The target is a putative pre-16S rRNA nuclease from Coxiella burnetii. The site combines a patch of β-strands, the loops beside it and the end of a helix, and the binder is a helical miniprotein of 85 residues.

Target sequence: MPNQNLIALGFDFGMKRIGVAVGQTVTHSANAIAILKAQDGVPDWEKIKMLIETWHANVLVVGIPYNMDGSEQTLTFAARKFARKLQTRFGLPVSMVDERLTTIEAKRQWYEQGLTKRPQHLDNYAAKLILEQWLQEQKNE

Starting binder sequence: MSEAEKERRIKGLRELDGEFAPIAQKVIDPNASEANLRRWLPQMKDILAQMKALGGPGVVGSVYEFFAGQTIMVIKEVEARLAAM

The two are predicted to dock like this:
Amino acid sequence: MPNQNLIALGFDFGMKRIGVAVGQTVTHSANAIAILKAQDGVPDWEKIKMLIETWHANVLVVGIPYNMDGSEQTLTFAARKFARKLQTRFGLPVSMVDERLTTIEAKRQWYEQGLTKRPQHLDNYAAKLILEQWLQEQKNE
Amino acid sequence: MSEAEKERRIKGLRELDGEFAPIAQKVIDPNASEANLRRWLPQMKDILAQMKALGGPGVVGSVYEFFAGQTIMVIKEVEARLAAM
Repeated sequence: MPNQNLIALGFDFGMKRIGVAVGQTVTHSANAIAILKAQDGVPDWEKIKMLIETWHANVLVVGIPYNMDGSEQTLTFAARKFARKLQTRFGLPVSMVDERLTTIEAKRQWYEQGLTKRPQHLDNYAAKLILEQWLQEQKNE
Repeated sequence: MSEAEKERRIKGLRELDGEFAPIAQKVIDPNASEANLRRWLPQMKDILAQMKALGGPGVVGSVYEFFAGQTIMVIKEVEARLAAM
């Protein structure tokens, strides 16, 4: 069987906006591609379908926002619900990524560099960072 | 551009990425030989040239920018490795 390169879509879930990135396993790299509007965590599912079809996505990745102590918050439950709806609506594998690891690494990089500036466009990067965390995990498998 | 032409171009870009991916797997390997890097580099450049012919505005451009950007990134990594040998 040929080695499997996967095209992945990553999602930064929010109640009003959902960030989307695309990446592939062969390069372990992702780019932000869209921000979708949502109403109380409900997106336009047809726009997600169009993204899946345009890119021929093989796998979907959702960031799960825990509190830093590991406890859950309202957004945690909503993000898991979104991930389950992706799986049931599109029949693709859905992976969940703990956003604490992504957030912790970004903050650690800021502190190690001694930078006092905060990234002004972190919203555009959140889905990219989530997806790149997942892609890095595929590298070790 | 018609919807049919958009679909043809996006399909072509995905197909070219399908040709690129197995080459990328070979050249990204840190143990790839100089001979293998020199063998595969022109093929990646040819794939990139074909991708450029399929670019366009709107969604076609977005698909092009991602796949061509990935191809360019690997080409540049291989060129840097060859220059270091």

Binder helices 1 and 3 face the target, reaching from the loop that carries target Val26 and Thr27 to target Thr54, Trp55 and His56. All structures and outcomes here are computed, and none rests on a measured affinity. Each trial alters the template, meaning the best design so far, and is compared with it.

## Trial 1: Position 63

Val63→Met lengthens a side chain on binder helix 3 that rests against target Trp55. The swap is predicted to stabilize the complex greatly and enters the template. Methionine keeps Trp55 and also reaches target Thr54, so its flexible chain probably covers more of this helix end.

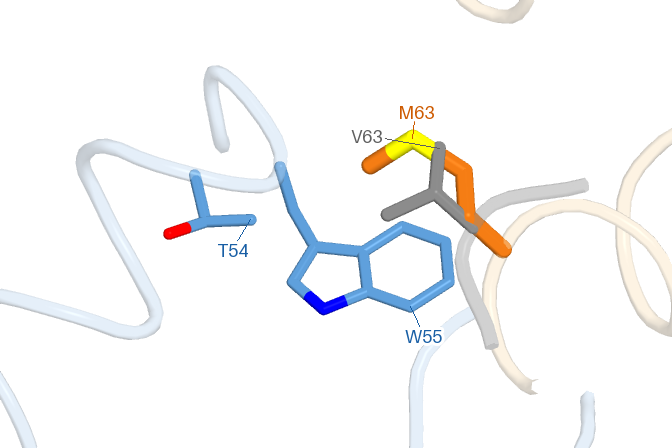
Val63→Met beside target Thr54 and Trp55, with the old side chain gray, the new one orange and target residues blue. Throughout, dashed lines are the polar contacts of just the one model drawn; the description keeps to bonds found in a majority of the models.

## Trial 2: Position 62

Ser62→Thr adds a methyl group to a binder residue that only grazes target Trp55. Computed binding goes up, and the swap is kept. Threonine lies against target Ile33, suggesting that the extra carbon finds a nonpolar partner on the strand.

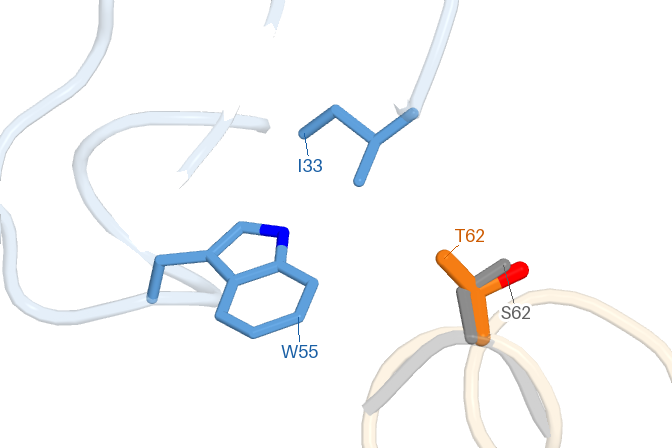
Ser62→Thr with target Ile33 and Trp55.

## Trial 3: Positions 28, 63 and 70

Ile28→Lys, Met63→Val and Gln70→Asn come together. Binder Ile28 brushes target Val26, Met63 covers target Thr54 and Trp55, and Gln70 hydrogen-bonds to target Gln24, Thr27 and Ser29. The set is predicted to be tolerated without gain, so the template stands. Lys28 remains peripheral, Val63 gives up Thr54, and Asn70 bonds only to Ser29. New packing elsewhere, including binder Thr62 against Trp55, may offset the losses.

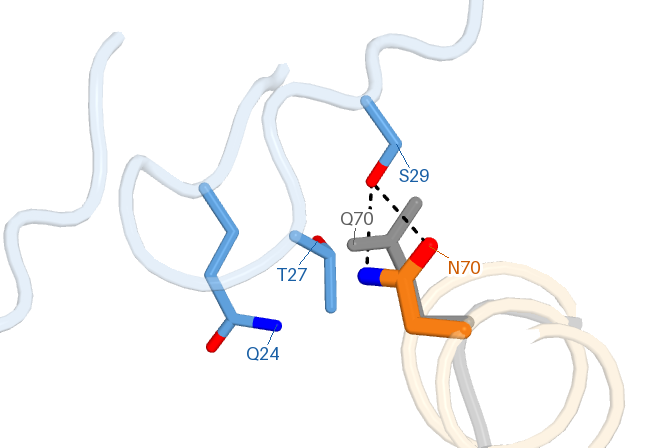
Gln70→Asn with target Gln24, Thr27 and Ser29.

## Trial 4: Position 59

Val59→Arg puts a charge on binder helix 3, where valine skims target Thr54. Computed binding holds level, and the template is unchanged. Arginine makes equally little contact and probably keeps its charge in solvent.

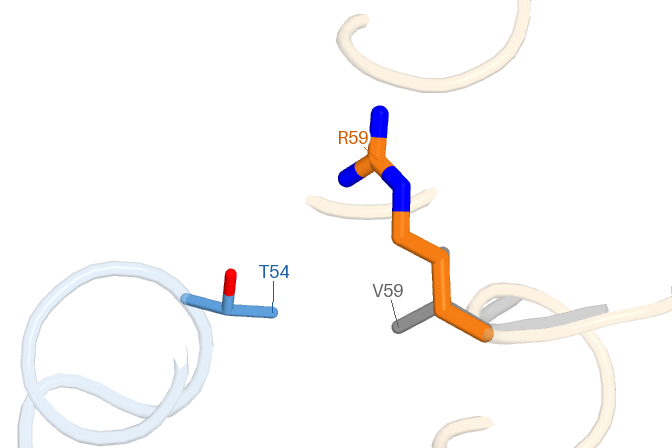
Val59→Arg near target Thr54.

## Trial 5: Positions 21, 63 and 70

Ala21→Ser alters the binder's contact with target Asn5, Met63→Thr its cover over target Thr54 and Trp55, and Gln70→Ser its bonds to target Gln24, Thr27 and Ser29. The combination is predicted to be severely damaging. No reliable bound arrangement emerges. Lost nonpolar surface and shorter reach are plausible causes, but the swaps cannot be judged separately.

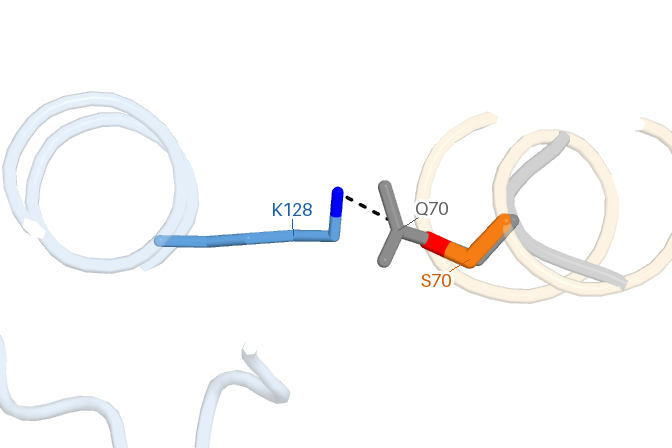
Gln70→Ser with target Lys128, the template superimposed on the variant's pose.

## Trial 6: Position 66

Phe66→Met replaces a ring on binder helix 3 that lies among target Val22, Gly23, Gln24, Ala30, Asn31 and Trp55. The swap is predicted to destabilize the complex greatly, and the binder's placement becomes uncertain. Glycine leaves the strand backbone accessible, and a broad, flat ring probably covers that surface as a flexible thioether cannot.

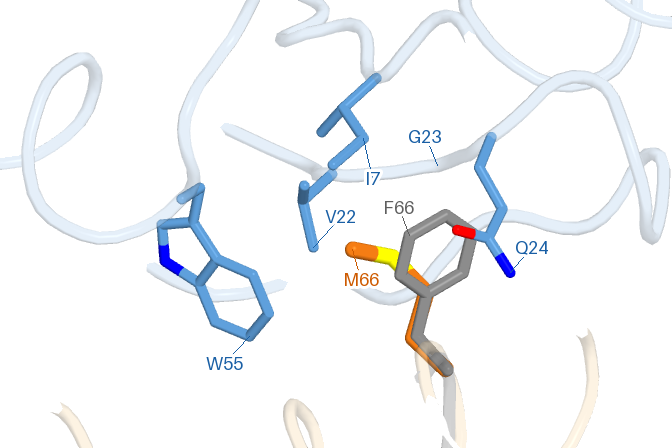
Phe66→Met with target Ile7, Val22, Gly23, Gln24 and Trp55, the template superimposed on the variant's pose.

## Trial 7: Positions 17, 63 and 70

Asp17→Asn neutralizes a residue on binder helix 1 that hydrogen-bonds to target Gln24. With it come Met63→Val, over target Thr54 and Trp55, and Gln70→Asn, at the bonds to target Gln24, Thr27 and Ser29. The set is predicted to be slightly advantageous, and all three swaps join the template.

Binder Asn17 keeps its bond, Val63 retains only Trp55, and Asn70 preserves all of glutamine's partners. Trial 3 shares the swaps at 63 and 70, so the fuller network may reflect having Asn17, keeping Ile28, or both.

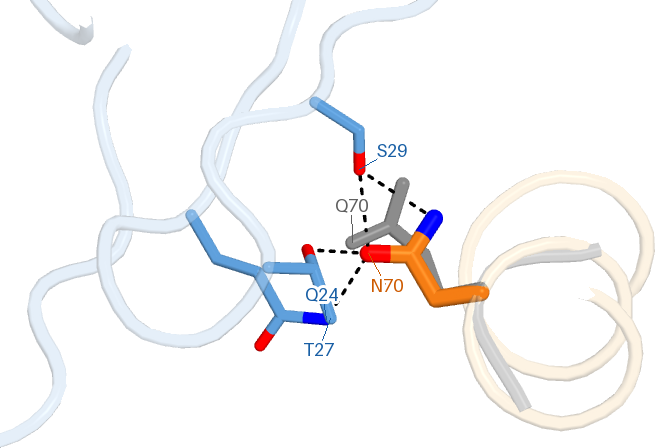
Gln70→Asn beside target Gln24, Thr27 and Ser29.

## Trial 8: Position 63

Val63→His places a polar ring where the binder meets target Trp55. Computed binding is essentially unchanged, and valine stays. Histidine keeps that contact and hydrogen-bonds to the backbone of target Thr54. The cost of removing water from the ring, along with lost packing such as binder Ile10 against Thr54, may cancel the benefit.

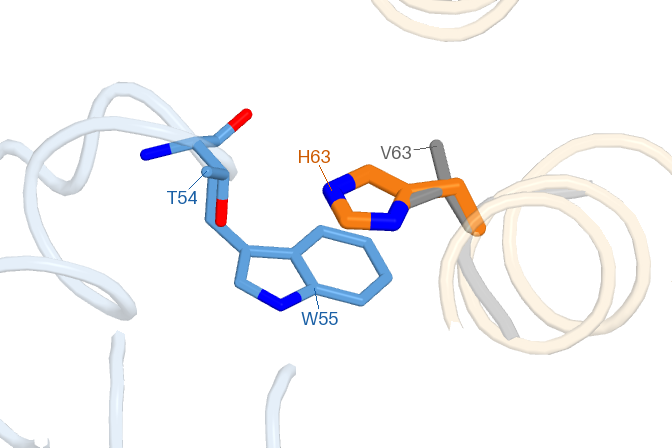
Val63→His with target Thr54 and Trp55.

## Trial 9: Position 70

Asn70→Gln lengthens the binder amide that bonds to target Gln24, Thr27 and Ser29. The swap is predicted to be tolerated but brings no clear gain, so asparagine remains. Glutamine reaches the same partners, suggesting that either length fits.

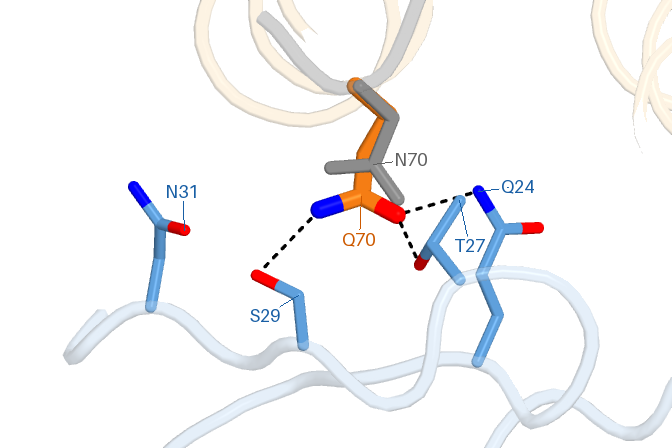
Asn70→Gln with target Gln24, Thr27, Ser29 and Asn31.

## Trial 10: Positions 10, 15 and 35

Ile10→Leu reshapes a binder contact with target Thr54, while Glu15→Gln and Ala35→Glu alter residues on helices 1 and 2 that have no lasting target partner. Computed binding stays about level, and the template is retained. Leu10 only grazes Thr54 and the other two remain uninvolved, which fits a marginal role for these positions.

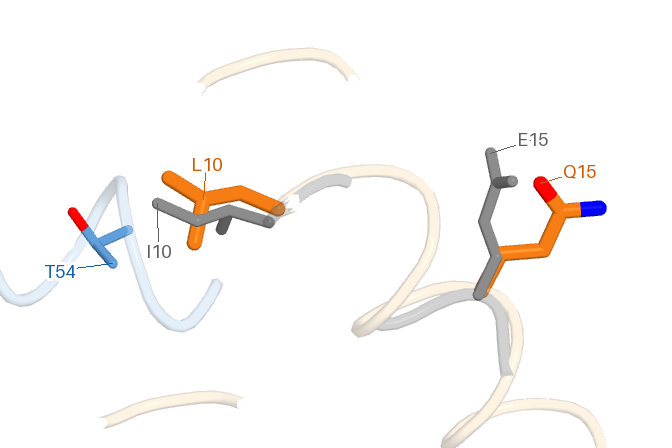
Ile10→Leu and Glu15→Gln with target Thr54.

## Trial 11: Position 70

Asn70→Asp introduces a charge where the binder bonds to target Gln24, Thr27 and Ser29. The swap is predicted to be neutral and is not adopted. The bonds persist, probably because the target's amide and hydroxyl groups can donate to a carboxylate as well as to an amide oxygen.

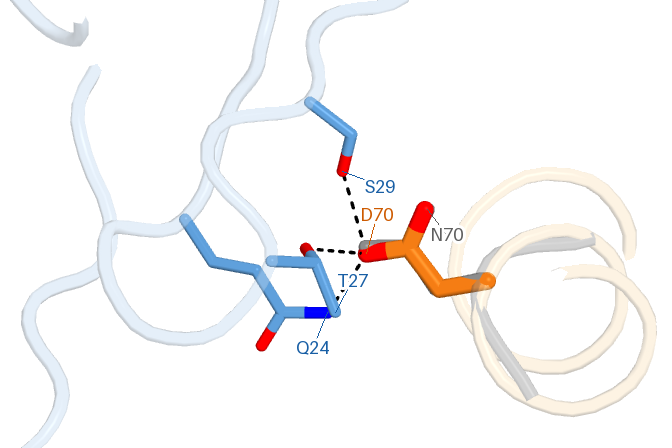
Asn70→Asp with target Gln24, Thr27 and Ser29.

## Trial 12: Positions 20, 59 and 63

Phe20→Ser removes a binder ring from target Thr27, Val59→Ser alters a glancing contact with target Thr54, and Val63→Phe adds bulk against target Trp55. Computed binding goes down sharply, and the model offers no dependable placement. Uncovering Thr27 or crowding Trp55 could each contribute.

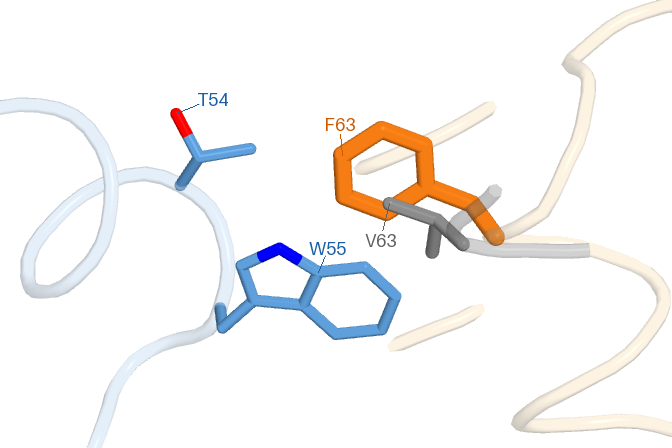
Val63→Phe with target Thr54 and Trp55.

## Trial 13: Position 67

Phe67→Tyr adds a hydroxyl to a binder ring that leans on target Trp55. The swap is predicted to be tolerated, without displacing the template. Tyrosine preserves the aromatic contact, which may be enough even though binder Asn70 loses its bond to target Gln24.

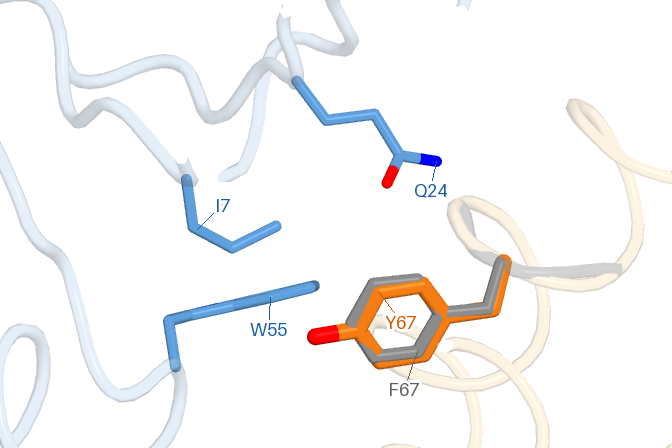
Phe67→Tyr with target Ile7, Gln24 and Trp55.

## Trial 14: Positions 21, 59 and 65

Ala21→Leu, Val59→Tyr and Glu65→Tyr enlarge three binder residues. The first sits against target Asn5, and the others lightly touch target Thr54 and Asn31, respectively. Together they are predicted to destabilize the complex greatly.

Yet each gains contacts: Leu21 adds target Val26, Tyr65 settles against Asn31, and Tyr59 meets target Leu51, Thr54 and Trp55, hydrogen-bonding to the last. Meanwhile binder Arg14 loses its bond to target His56, and binder Asn70 its bonds to target Gln24 and Thr27. The added bulk may push these polar groups out of register.

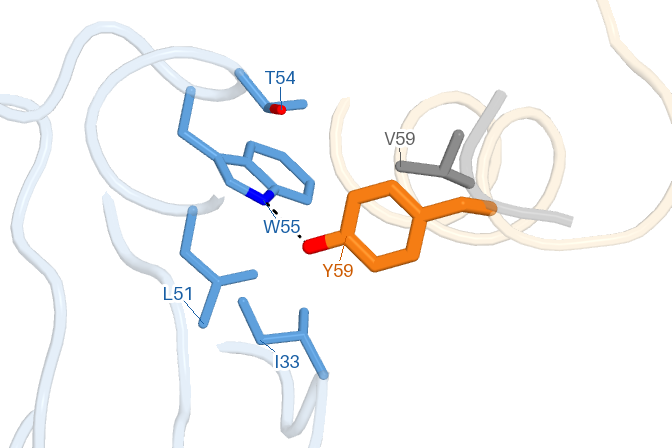
Val59→Tyr with target Ile33, Leu51, Thr54 and Trp55.

## Trial 15: Positions 66, 67 and 73

Phe66→Tyr modifies the binder ring over the target strands, Phe67→Val shrinks its neighbor at target Trp55, and Met73→Arg replaces a contact with target Thr27. The set is predicted to be damaging. Tyr66 keeps its seat and bonds to the backbone of target Gln24 and Ser29, but Val67 loses steady contact. Arg73 leaves Thr27 and bonds to Ser29, which binder Asn70 releases. Lost packing may outweigh the new bonds, though no single swap can be blamed.

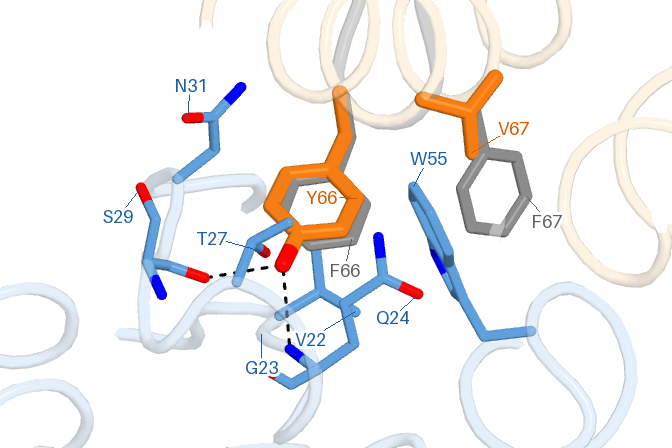
Phe66→Tyr and Phe67→Val with target Val22, Gly23, Gln24, Ser29 and Trp55.

## Trial 16: Positions 62, 63 and 66

Thr62→Tyr, Val63→Leu and Phe66→Leu alter the binder's contacts with target Ile33, Trp55 and the patch around Gly23, respectively. Computed binding goes down steeply, leaving no trustworthy picture of the interface. Loss of the ring at 66 would agree with trial 6, although the larger neighbors may also interfere.

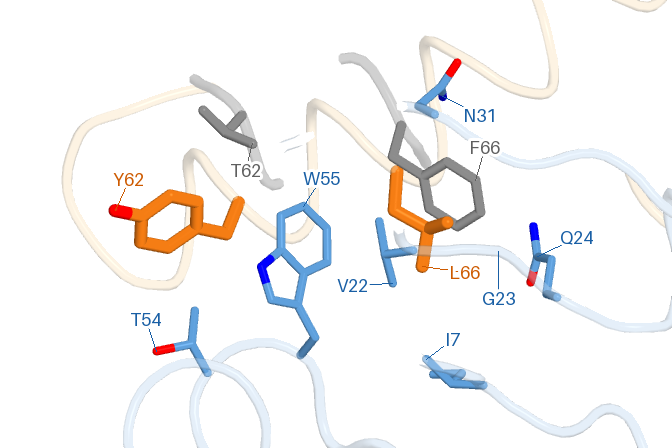
Phe66→Leu and Thr62→Tyr with target Val22, Gly23, Gln24, Asn31 and Trp55.

## Trial 17: Positions 17, 62 and 63

Asn17→Glu lengthens and charges the binder's partner for target Gln24, while Thr62→Met and Val63→Trp enlarge the residues at target Ile33 and Trp55. The combination is predicted to be highly damaging. The bound geometry is unresolved, so contacts cannot explain the result, but crowding along helix 3 is one possibility.

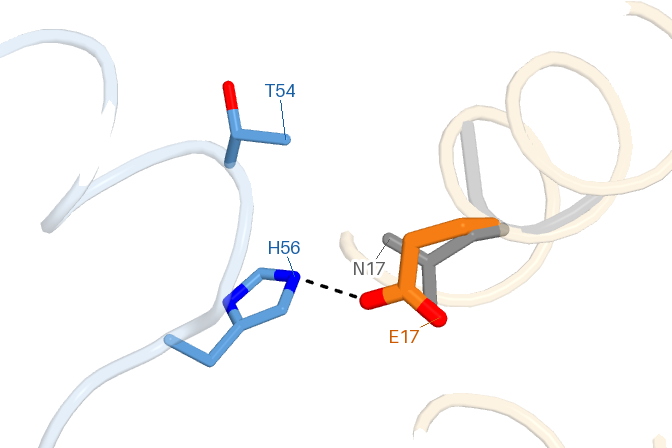
Asn17→Glu with target Thr54 and His56, the template superimposed on the variant's pose.

## The final design and its interface

The best design is the template from trial 7. It differs from the start by Asp17→Asn, Ser62→Thr and Gln70→Asn, and its computed binding is far stronger.

Final binder sequence: MSEAEKERRIKGLRELNGEFAPIAQKVIDPNASEANLRRWLPQMKDILAQMKALGGPGVVGTVYEFFAGNTIMVIKEVEARLAAM

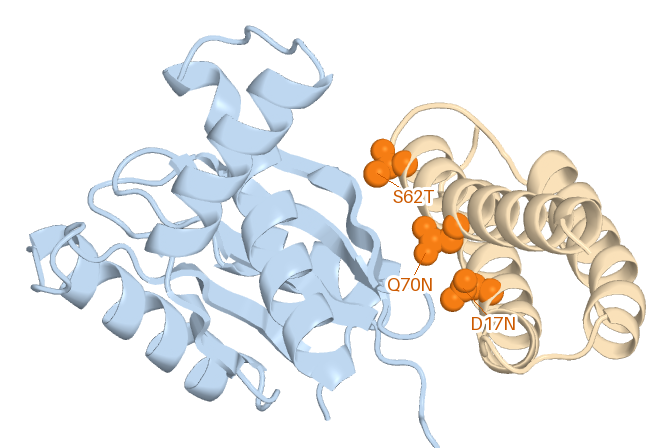
The whole final complex, with the target pale blue, the binder pale orange and side chains that differ from the start as orange spheres.

The predictions favor a flat aromatic ring at binder position 66, lying across the target strands around Gly23 and beside target Trp55. Binder Thr62 extends this patch to target Ile33, and phenylalanine or tyrosine at 67 meets Trp55. Position 63 suits a moderate side chain: methionine is strongly favored over valine in the starting design, while valine and histidine serve about equally in the final one.

At the polar part of the site, the predictions favor asparagine, glutamine or aspartate at binder position 70, bonding to target Gln24, Thr27 and Ser29. Binder Phe20 and Met73 provide nonpolar cover for Thr27, while binder Asn17 bonds to Gln24 and binder Arg14 to target His56 and the Thr54 backbone.

The clearest change to avoid is removing the ring at 66. With less certainty, because the swaps come in groups, the predictions also disfavor stripping the rings from 20 or 67, placing small hydroxyl side chains at 21, 63 and 70 together, and loading 21, 59, 62, 63 or 65 with bulky residues. Added contacts appear to help little when they cost the packing and hydrogen bonds already in place.